# Antibody recognition of the BAZ1A bromodomain

The target is the bromodomain of human BAZ1A (UniProt Q9NRL2): GGVHELSAFEQLVVELVRHDDSWPFLKLVSKIQVPDYYDIIKKPIALNIIREKVNKCEYKLASEFIDDIELMFSNCFEYNPRNTSEAKAGTRLQAFFHIQAQKL

The starting antibody Fv, with heavy (HC) and light (LC) chains each numbered sequentially: VH: QVQLQESGPGLVKPSQTLSLTCTVSGYSISSGYYWHWIRQHPGKGLEWIGSIHRSGDTDYNPSLKSLVTISADTSKNQFSLKLSSVTAADTAVYYCARTDYYWGSHRYGMDVWGQGTTVTVSS VL: DIQMTQSPSSVSASVGDRVTITCKASQSISSYVAWYQQKPGKAPEPLIYDASSLESGVPSRFSGSGSGTDFTLTISSLQPEDFATYYCQQFYSSPYTFGQGTKLEIK

Predicted starting complex, target first:
């Protein structure tokens, strides 16, 4: 994408990071704290990694950016049951993301 | 200084509805992350009753069935507990508590508690 | 529901002693554990969040450790104001259950 598209990706990532339900998604899940996570989740991704990819212009299409964000949520819901604190945060942040993504 | 204070009747008859209010001062409830009700039975430990998220979403202990309602009134800076059809088993000290958001933290602890209010369910 | 089992149920100790209280979860809960201190007639007060992080204003003699299923609260040199009941609580999934408590008494 062009300069406007990269700026929009950065703005959206900043809004996600600032959201109070971003805490499960800021960095990759700790293997020490959650030993079986990487046995289950094969394509780990987090907001810090997505932000770095935006900064390095690694997204060529908006769909690639959106796919990484949706992968992040899909990983959360695959690993975490509905009644977990992480899944509840993910549900709210994903809803926020869908609203913000309409502006892309 | 954030302060939480429980209020409501100390004596409730069986089958009635227990209604408690938590008044928050020094902090807006709309800024908090979760607001909780917890109780402590005589000579026993602590039991989480339920919580309300800042969005209005509620989460209740399944052991209390559909008898629990938690609601918030941001204009009064209060949140409330209603527990219907009470029995002697609902006699306890009732606490309200806050979970606040802390930057980059997995902090879900209850960082501020009210003083507690004793509720007795008796004929 | 996740059961949180504390041990011991009570401990008798002297000022200056090192005290260790354990909390075992019925399943893996990452580090989503908090510890509270409760004195008679008072509300619980927060000590530790996220298994090992001290709450603001909590003396450095308190420490927490553990992840997964086994968690520990340690008081390195017991002071007179530390005689209380201690509870763990999990925040991994609702209902957010507490341990049954550990009463720390003067020997």
């Amino acid at each position: 994408g062009g300069v406007h598209e990269l700026s929009a990706f950065e703005q959206l990532v900043v809004e996600l990071v600032r959201h109070d339900d971003s805490w499960p998604f800021l960095k990759l899940v700790s293997k020490i704290q959650v030993p079986d996570y990487y046995d289950i989740i094969k394509k780990p991704i987090a907001l810090n990694i997505i932000r770095e990819k935006v900064n390095k212009c690694e997204y060529k299409l908006a769909s690639e950016f959106i796919d990484d964000i949706e992968l992040m949520f899909s990983n959360c819901f695959e690993y975490n049951p509905r009644n977990t604190s992480e899944a509840k945060a993910g549900t709210r942040l994903q809803a926020f993301f869908h609203i913000q993504a309409q502006k892309l | 200084q954030v302060q939480l204070q429980e209020s409501g009747p100390g004596l409730v008859k069986p089958s009635q509805t227990l209604s408690l209010t938590c008044t928050v001062s020094g902090y807006s409830i709309s800024s908090g992350y979760y607001w909780h009700w917890i109780r402590q039975h005589p000579g026993k430990g602590l039991e989480w009753i339920g919580s309300i998220h800042r969005s209005g979403d509620t989460d209740y202990n399944p052991s209390l069935k559909s008898l629990v309602t938690i609601s918030a009134d941001t204009s009064k800076n209060q949140f409330s507990l209603k527990l219907s059809s009470v029995t002697a088993a609902d006699t306890a000290v009732y606490y309200c508590a806050r979970t606040d958001y802390y930057w980059g933290s997995h902090r879900y602890g209850m960082d501020v508690w009210g003083q507690g209010t004793t509720v007795t369910v008796s004929s | 529901d996740i059961q949180m089992t504390q041990s011991p149920s009570s401990v008798s100790a002297s000022v200056g002693d090192r005290v260790t209280i354990t909390c075992k979860a019925s399943q893996s809960i990452s580090s989503y554990v908090a510890w509270y201190q409760q004195k008679p007639g008072k509300a619980p007060e927060p000590l530790i969040y996220d298994a090992s992080s001290l709450e603001s204003g909590v003396p450095s003699r308190f420490s927490g450790s553990g992840s997964g299923t086994d968690f520990t609260l340690t008081i390195s040199s017991l002071q007179p104001e530390d005689f209380a009941t201690y509870y763990c609580q999990q925040f991994y999934s609702s209902p957010y259950t507490f341990g049954q408590g550990t009463k720390l008494e003067i020997k």

All structures and outcomes here come from comparing computed models, not from measurement.

## The light-chain loops and HC CDR2

Were the binder to take on LC D50Y + S94T, the predicted result would be a large loss of binding. Beforehand, LC Asp50 has no steady contact, while LC Ser94 hydrogen-bonds to target Lys88 and, through its backbone, to target Asn83. The mutant cannot be placed reliably on the target, so contacts cannot show which substitution is responsible. Neither is kept.

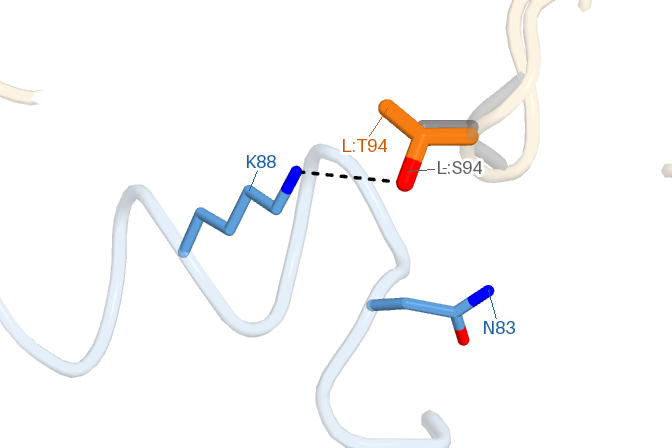
LC S94T beside target Asn83 and Lys88, with the old side chain gray, the new one orange and target residues blue. These views use one predicted model apiece and draw its polar contacts as dashes; a bond that most other predictions lack is treated as absent in the text.

LC S30R + F91W + S94T likely favors complex formation, and this mutant becomes the best design so far. LC Ser30 only grazes the target, whereas LC Arg30 lies against target Val34 and Glu86, hydrogen-bonds to target Asn80 and forms a salt bridge with the glutamate. LC Trp91 keeps the backbone bond to target Ser85. LC Thr94 keeps those to target Asn83, though it and LC Tyr96 lose their bonds to target Lys88.

The arginine's reach and charge plausibly explain the gain, although the three substitutions arrive together. Since LC Thr94 is accommodated here, suspicion for the previous loss falls on LC D50Y.

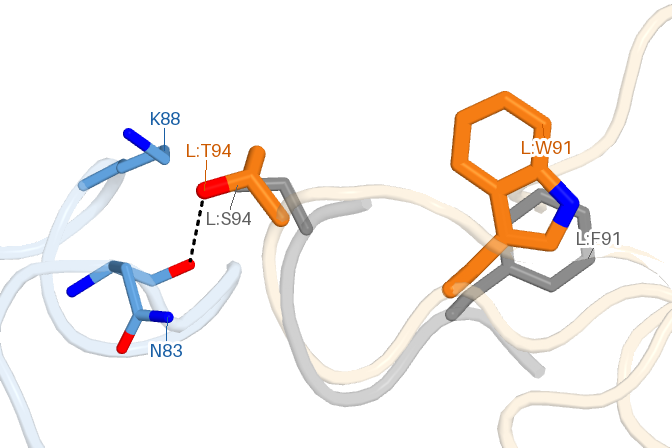
LC F91W + S94T, with target Asn83 and Lys88.

Introduced into the best design so far, HC S55T produces a large loss in predicted binding and is discarded. HC Ser55 merely brushes target Arg92, yet with threonine no dependable binding arrangement emerges. The loop may not accommodate a branched side chain, but the contacts offer no explanation.

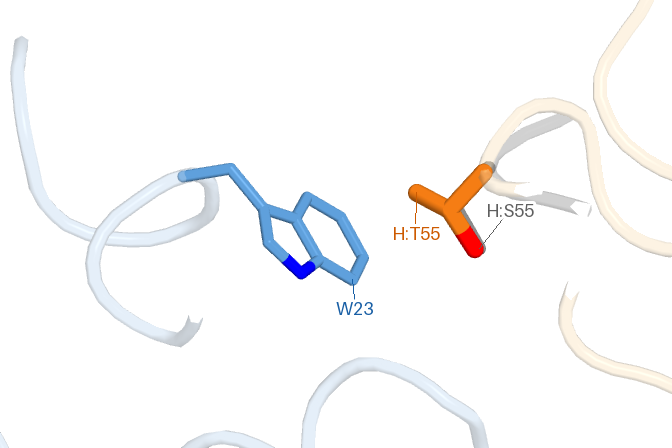
HC S55T, with the earlier binder overlaid on the new pose and target Trp23 drawn.

## The CDR3 loops around target Trp23 and Ser85

According to the prediction, HC S105T + Y108F makes the binder no better or worse at holding the target, and it is not retained. HC residue 105 skims target Trp23 either way. HC Phe108 rests against target Trp23 and Ser85 as the tyrosine does, suggesting that the ring matters more than its hydroxyl.

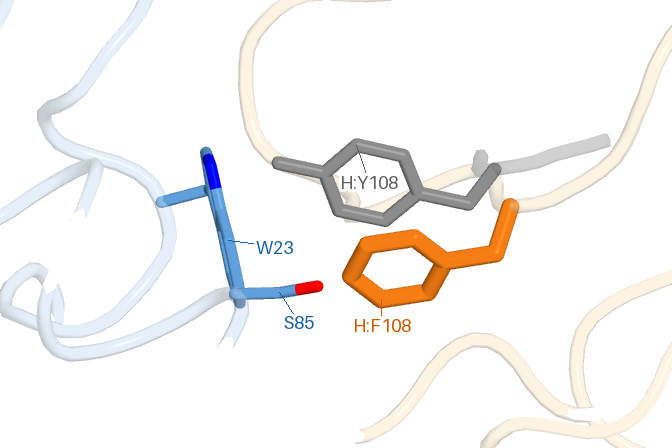
HC Y108F, with target Trp23 and Ser85.

The HC Y102E + LC S93A mutant will presumably bind on par with the best design so far, which stays in place. HC residue 102 makes no lasting contact as tyrosine or glutamate. LC Ala93 sits against target Asn83 and Thr84 just as serine does, so a small side chain seems sufficient.

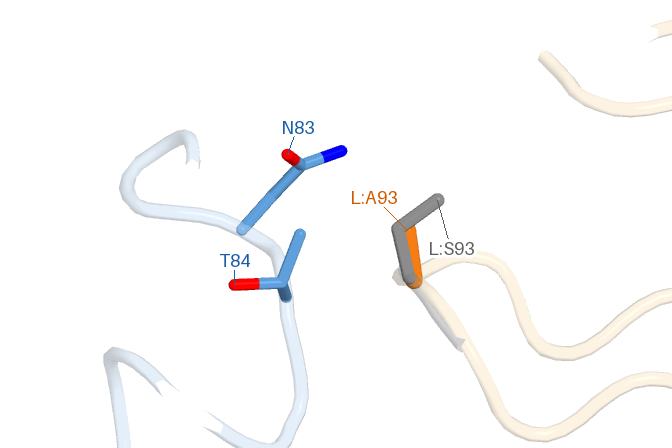
LC S93A, with target Asn83 and Thr84.

For LC S31T + W91F, predicted affinity is sharply down, and the pair is dropped. LC Thr31 gains a glancing contact with target Gln33, and LC Phe91 retains the backbone bond to target Ser85. However, the binder shifts: HC His53 loses its hydrogen bond to target Arg92, and HC Trp103 loses its bond to the backbone of target Val17 and its packing against target Arg18. The larger tryptophan may help orient the loops in this design, although the starting design manages with phenylalanine.

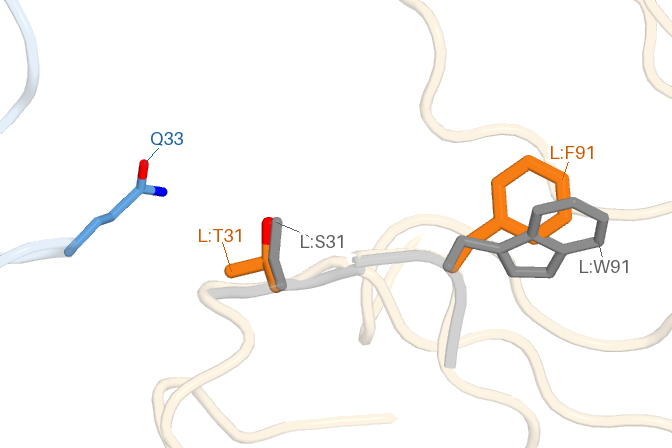
LC S31T + W91F, with target Gln33.

Were the binder to take on HC Y102E + HC H106F + LC S93A, the expected result would be improved binding, and all three are carried forward. HC Glu102 still has no steady partner, and LC Ala93 preserves the serine's contacts. HC Phe106 meets both target Trp23 and Ser85, where histidine meets only the tryptophan. Because the other two substitutions are neutral as a pair, the gain points to HC H106F. A larger, less polar ring probably covers this surface better.

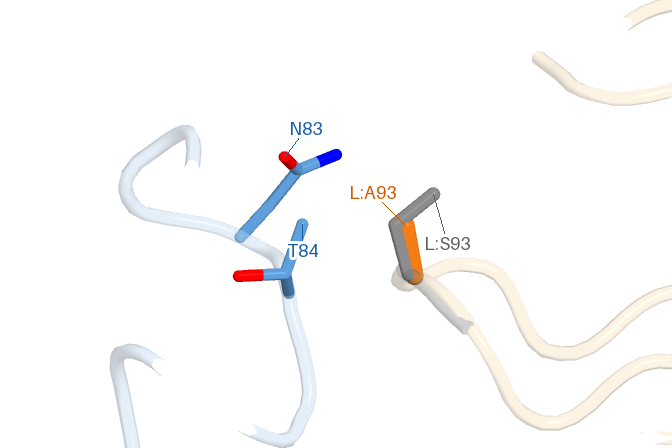
LC S93A in the triple mutant, with target Asn83 and Thr84.

HC Y101F + LC S31T likely leaves complex formation unaffected and is not adopted. Either ring at HC 101 lies against target Asp20, and neither residue at LC 31 holds a contact. Changes elsewhere may offset one another: HC Asp57 gains a salt bridge to target Arg92, for example, while HC Tyr33 loses its packing against target Asp20.

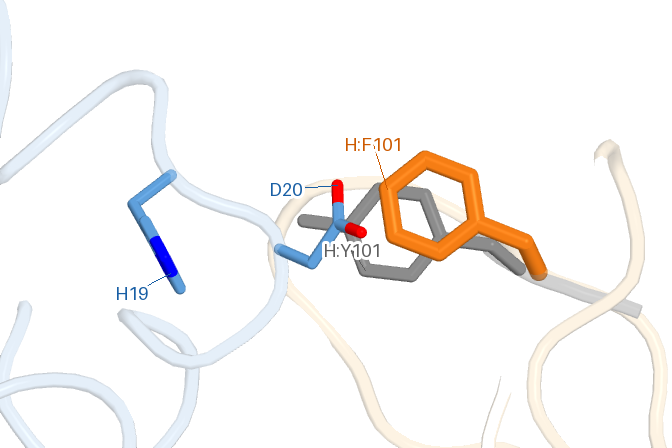
HC Y101F, with target His19 and Asp20.

Introduced into the best design so far, HC Y108F + LC S31T produces no net change in modelled binding and is set aside. HC Phe108 keeps the contact with target Trp23 but loses that with target Ser85, while LC Thr31 remains unengaged. With LC S31T tolerated again, LC W91F becomes the likelier cause of the earlier shift.

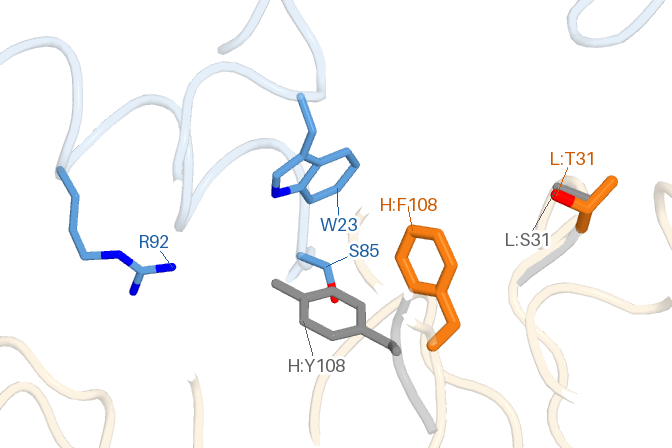
HC Y108F + LC S31T, with target Trp23, Ser85 and Arg92.

## The light-chain rim and the flank of HC CDR3

According to the prediction, LC R30G makes the binder worse at holding the target, so arginine stays. Glycine gives up the packing against target Val34 and Glu86, along with the salt bridge to the latter. This single substitution supports the value of a long, positive side chain here, though glycine may also loosen the loop.

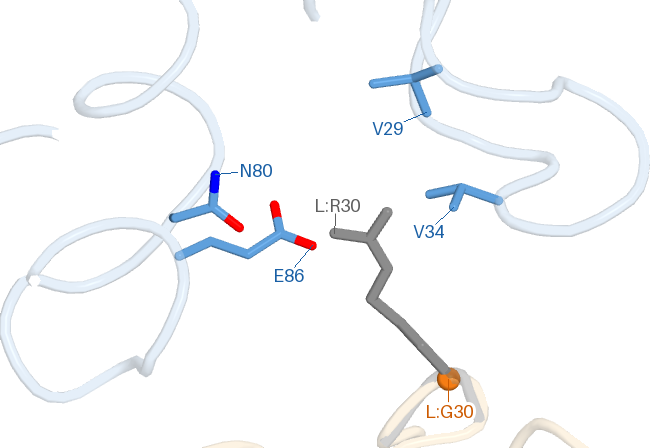
LC R30G, with target Val29, Val34, Asn80 and Glu86.

The HC S105T + LC E55Q mutant is expected to bind about as well as the best design so far and does not replace it. Threonine loses the serine's faint contact with target Trp23, and LC residue 55 has no steady target partner, charged or neutral. HC Trp103 loses its bond to the backbone of target Val17 at little apparent cost.

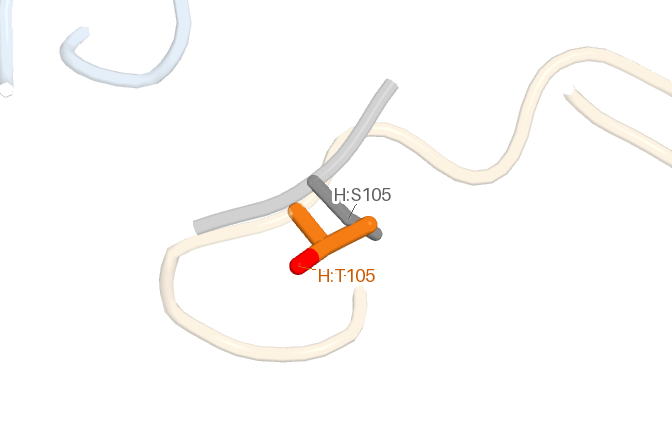
HC S105T, with no target residue near enough to be drawn.

For HC Y108F + M110L, predicted affinity is slightly up, and both substitutions are kept. HC Phe108 preserves the packing against target Trp23 and Ser85, neither residue at HC 110 engages the target, and LC Thr94 gains a hydrogen bond to the backbone of target Asn83. Earlier mutants containing HC Y108F are neutral, which hints that leucine helps seat the loop, but the contacts do not establish this.

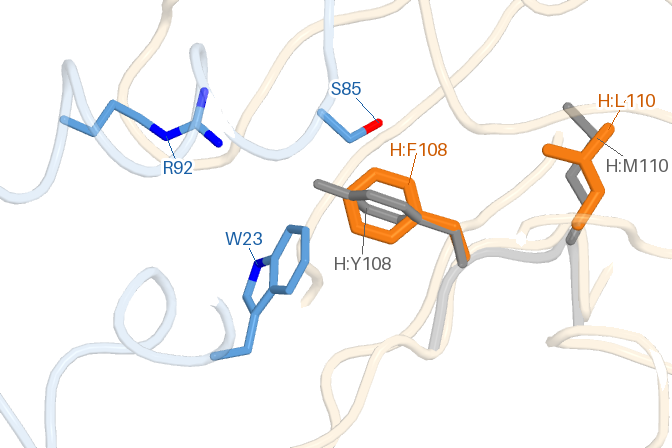
HC Y108F + M110L, with target Trp23, Ser85 and Arg92.

Were the binder to take on HC L110F + LC S31T + LC E55Q, the computed result would be a loss of binding, so none is retained. HC 110 and LC 55 still lack steady contacts, while LC Thr31 now leans on target Gln33. HC Trp103 loses its bond to target Val17 and its packing against target Leu26, and HC Phe106 parts from target Ser85. Both light-chain substitutions appear in neutral mutants, so the bulky ring at HC 110 may be disturbing the loop from its base.

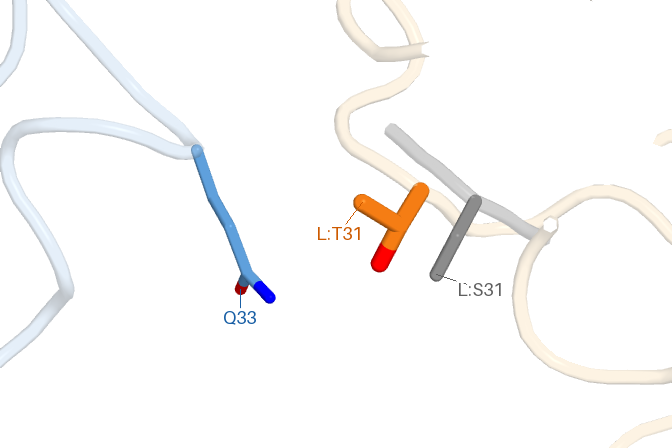
LC S31T, with target Gln33.

## The polar contacts at target Arg92

HC H53W likely disfavors complex formation and is rejected. HC His53 both lies against target Arg92 and hydrogen-bonds to it, whereas tryptophan keeps only the packing. HC Tyr34 also loses its bond to that arginine, and target Trp23 loses its bond with HC Tyr33 and its packing with HC Phe108. Tryptophan lacks histidine's acceptor nitrogen, and its bulk probably displaces its neighbors.

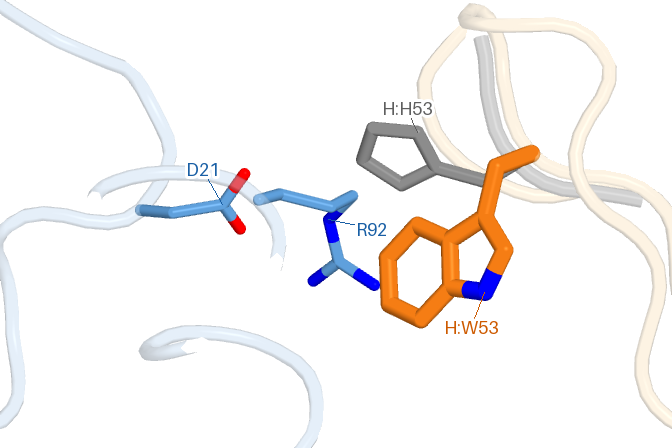
HC H53W, with target Asp21 and Arg92.

## The interface as a whole

The best design overall carries HC Y102E + H106F + Y108F + M110L and LC S30R + F91W + S93A + S94T. Its interface is modelled with confidence, and it is predicted to bind far better than the starting design.

Its sequence: VH: QVQLQESGPGLVKPSQTLSLTCTVSGYSISSGYYWHWIRQHPGKGLEWIGSIHRSGDTDYNPSLKSLVTISADTSKNQFSLKLSSVTAADTAVYYCARTDYEWGSFRFGLDVWGQGTTVTVSS VL: DIQMTQSPSSVSASVGDRVTITCKASQSIRSYVAWYQQKPGKAPEPLIYDASSLESGVPSRFSGSGSGTDFTLTISSLQPEDFATYYCQQWYATPYTFGQGTKLEIK

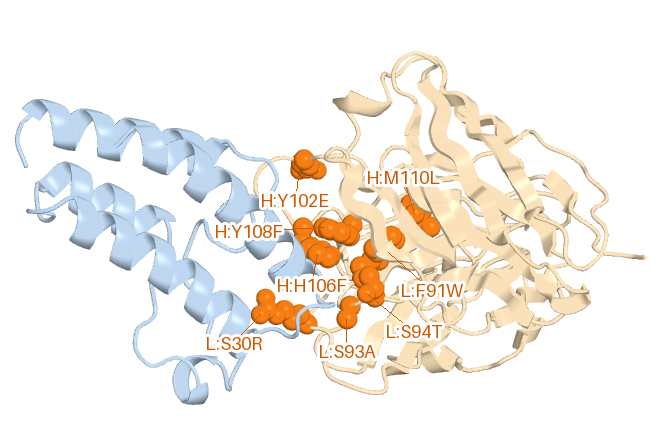
The whole final complex, with the target pale blue, the binder pale orange and side chains that differ from the start as orange spheres.

The predictions favor aromatic rings over target Trp23 and Ser85: phenylalanine at HC 106, and phenylalanine or tyrosine at HC 108. Nearby, HC Trp103 covers target Val17 and Leu26. Complementary charges pair LC Arg30 with target Glu86, HC Arg54 with target Asp20 and HC Asp59 with target Lys88, though only the first is probed by substitution. Target Arg92 is best served by hydrogen-bond acceptors, HC His53 and Tyr34. LC residues 91 to 94 hold target Asn83 to Ser85 largely through backbone bonds, with tryptophan apparently preferred at LC 91 and a small residue sufficient at LC 93.

The predictions argue against tryptophan at HC 53, threonine at HC 55 and glycine at LC 30, and less certainly against aromatic rings at LC 50 and HC 110. Even a position with little target contact may have no room for a larger side chain.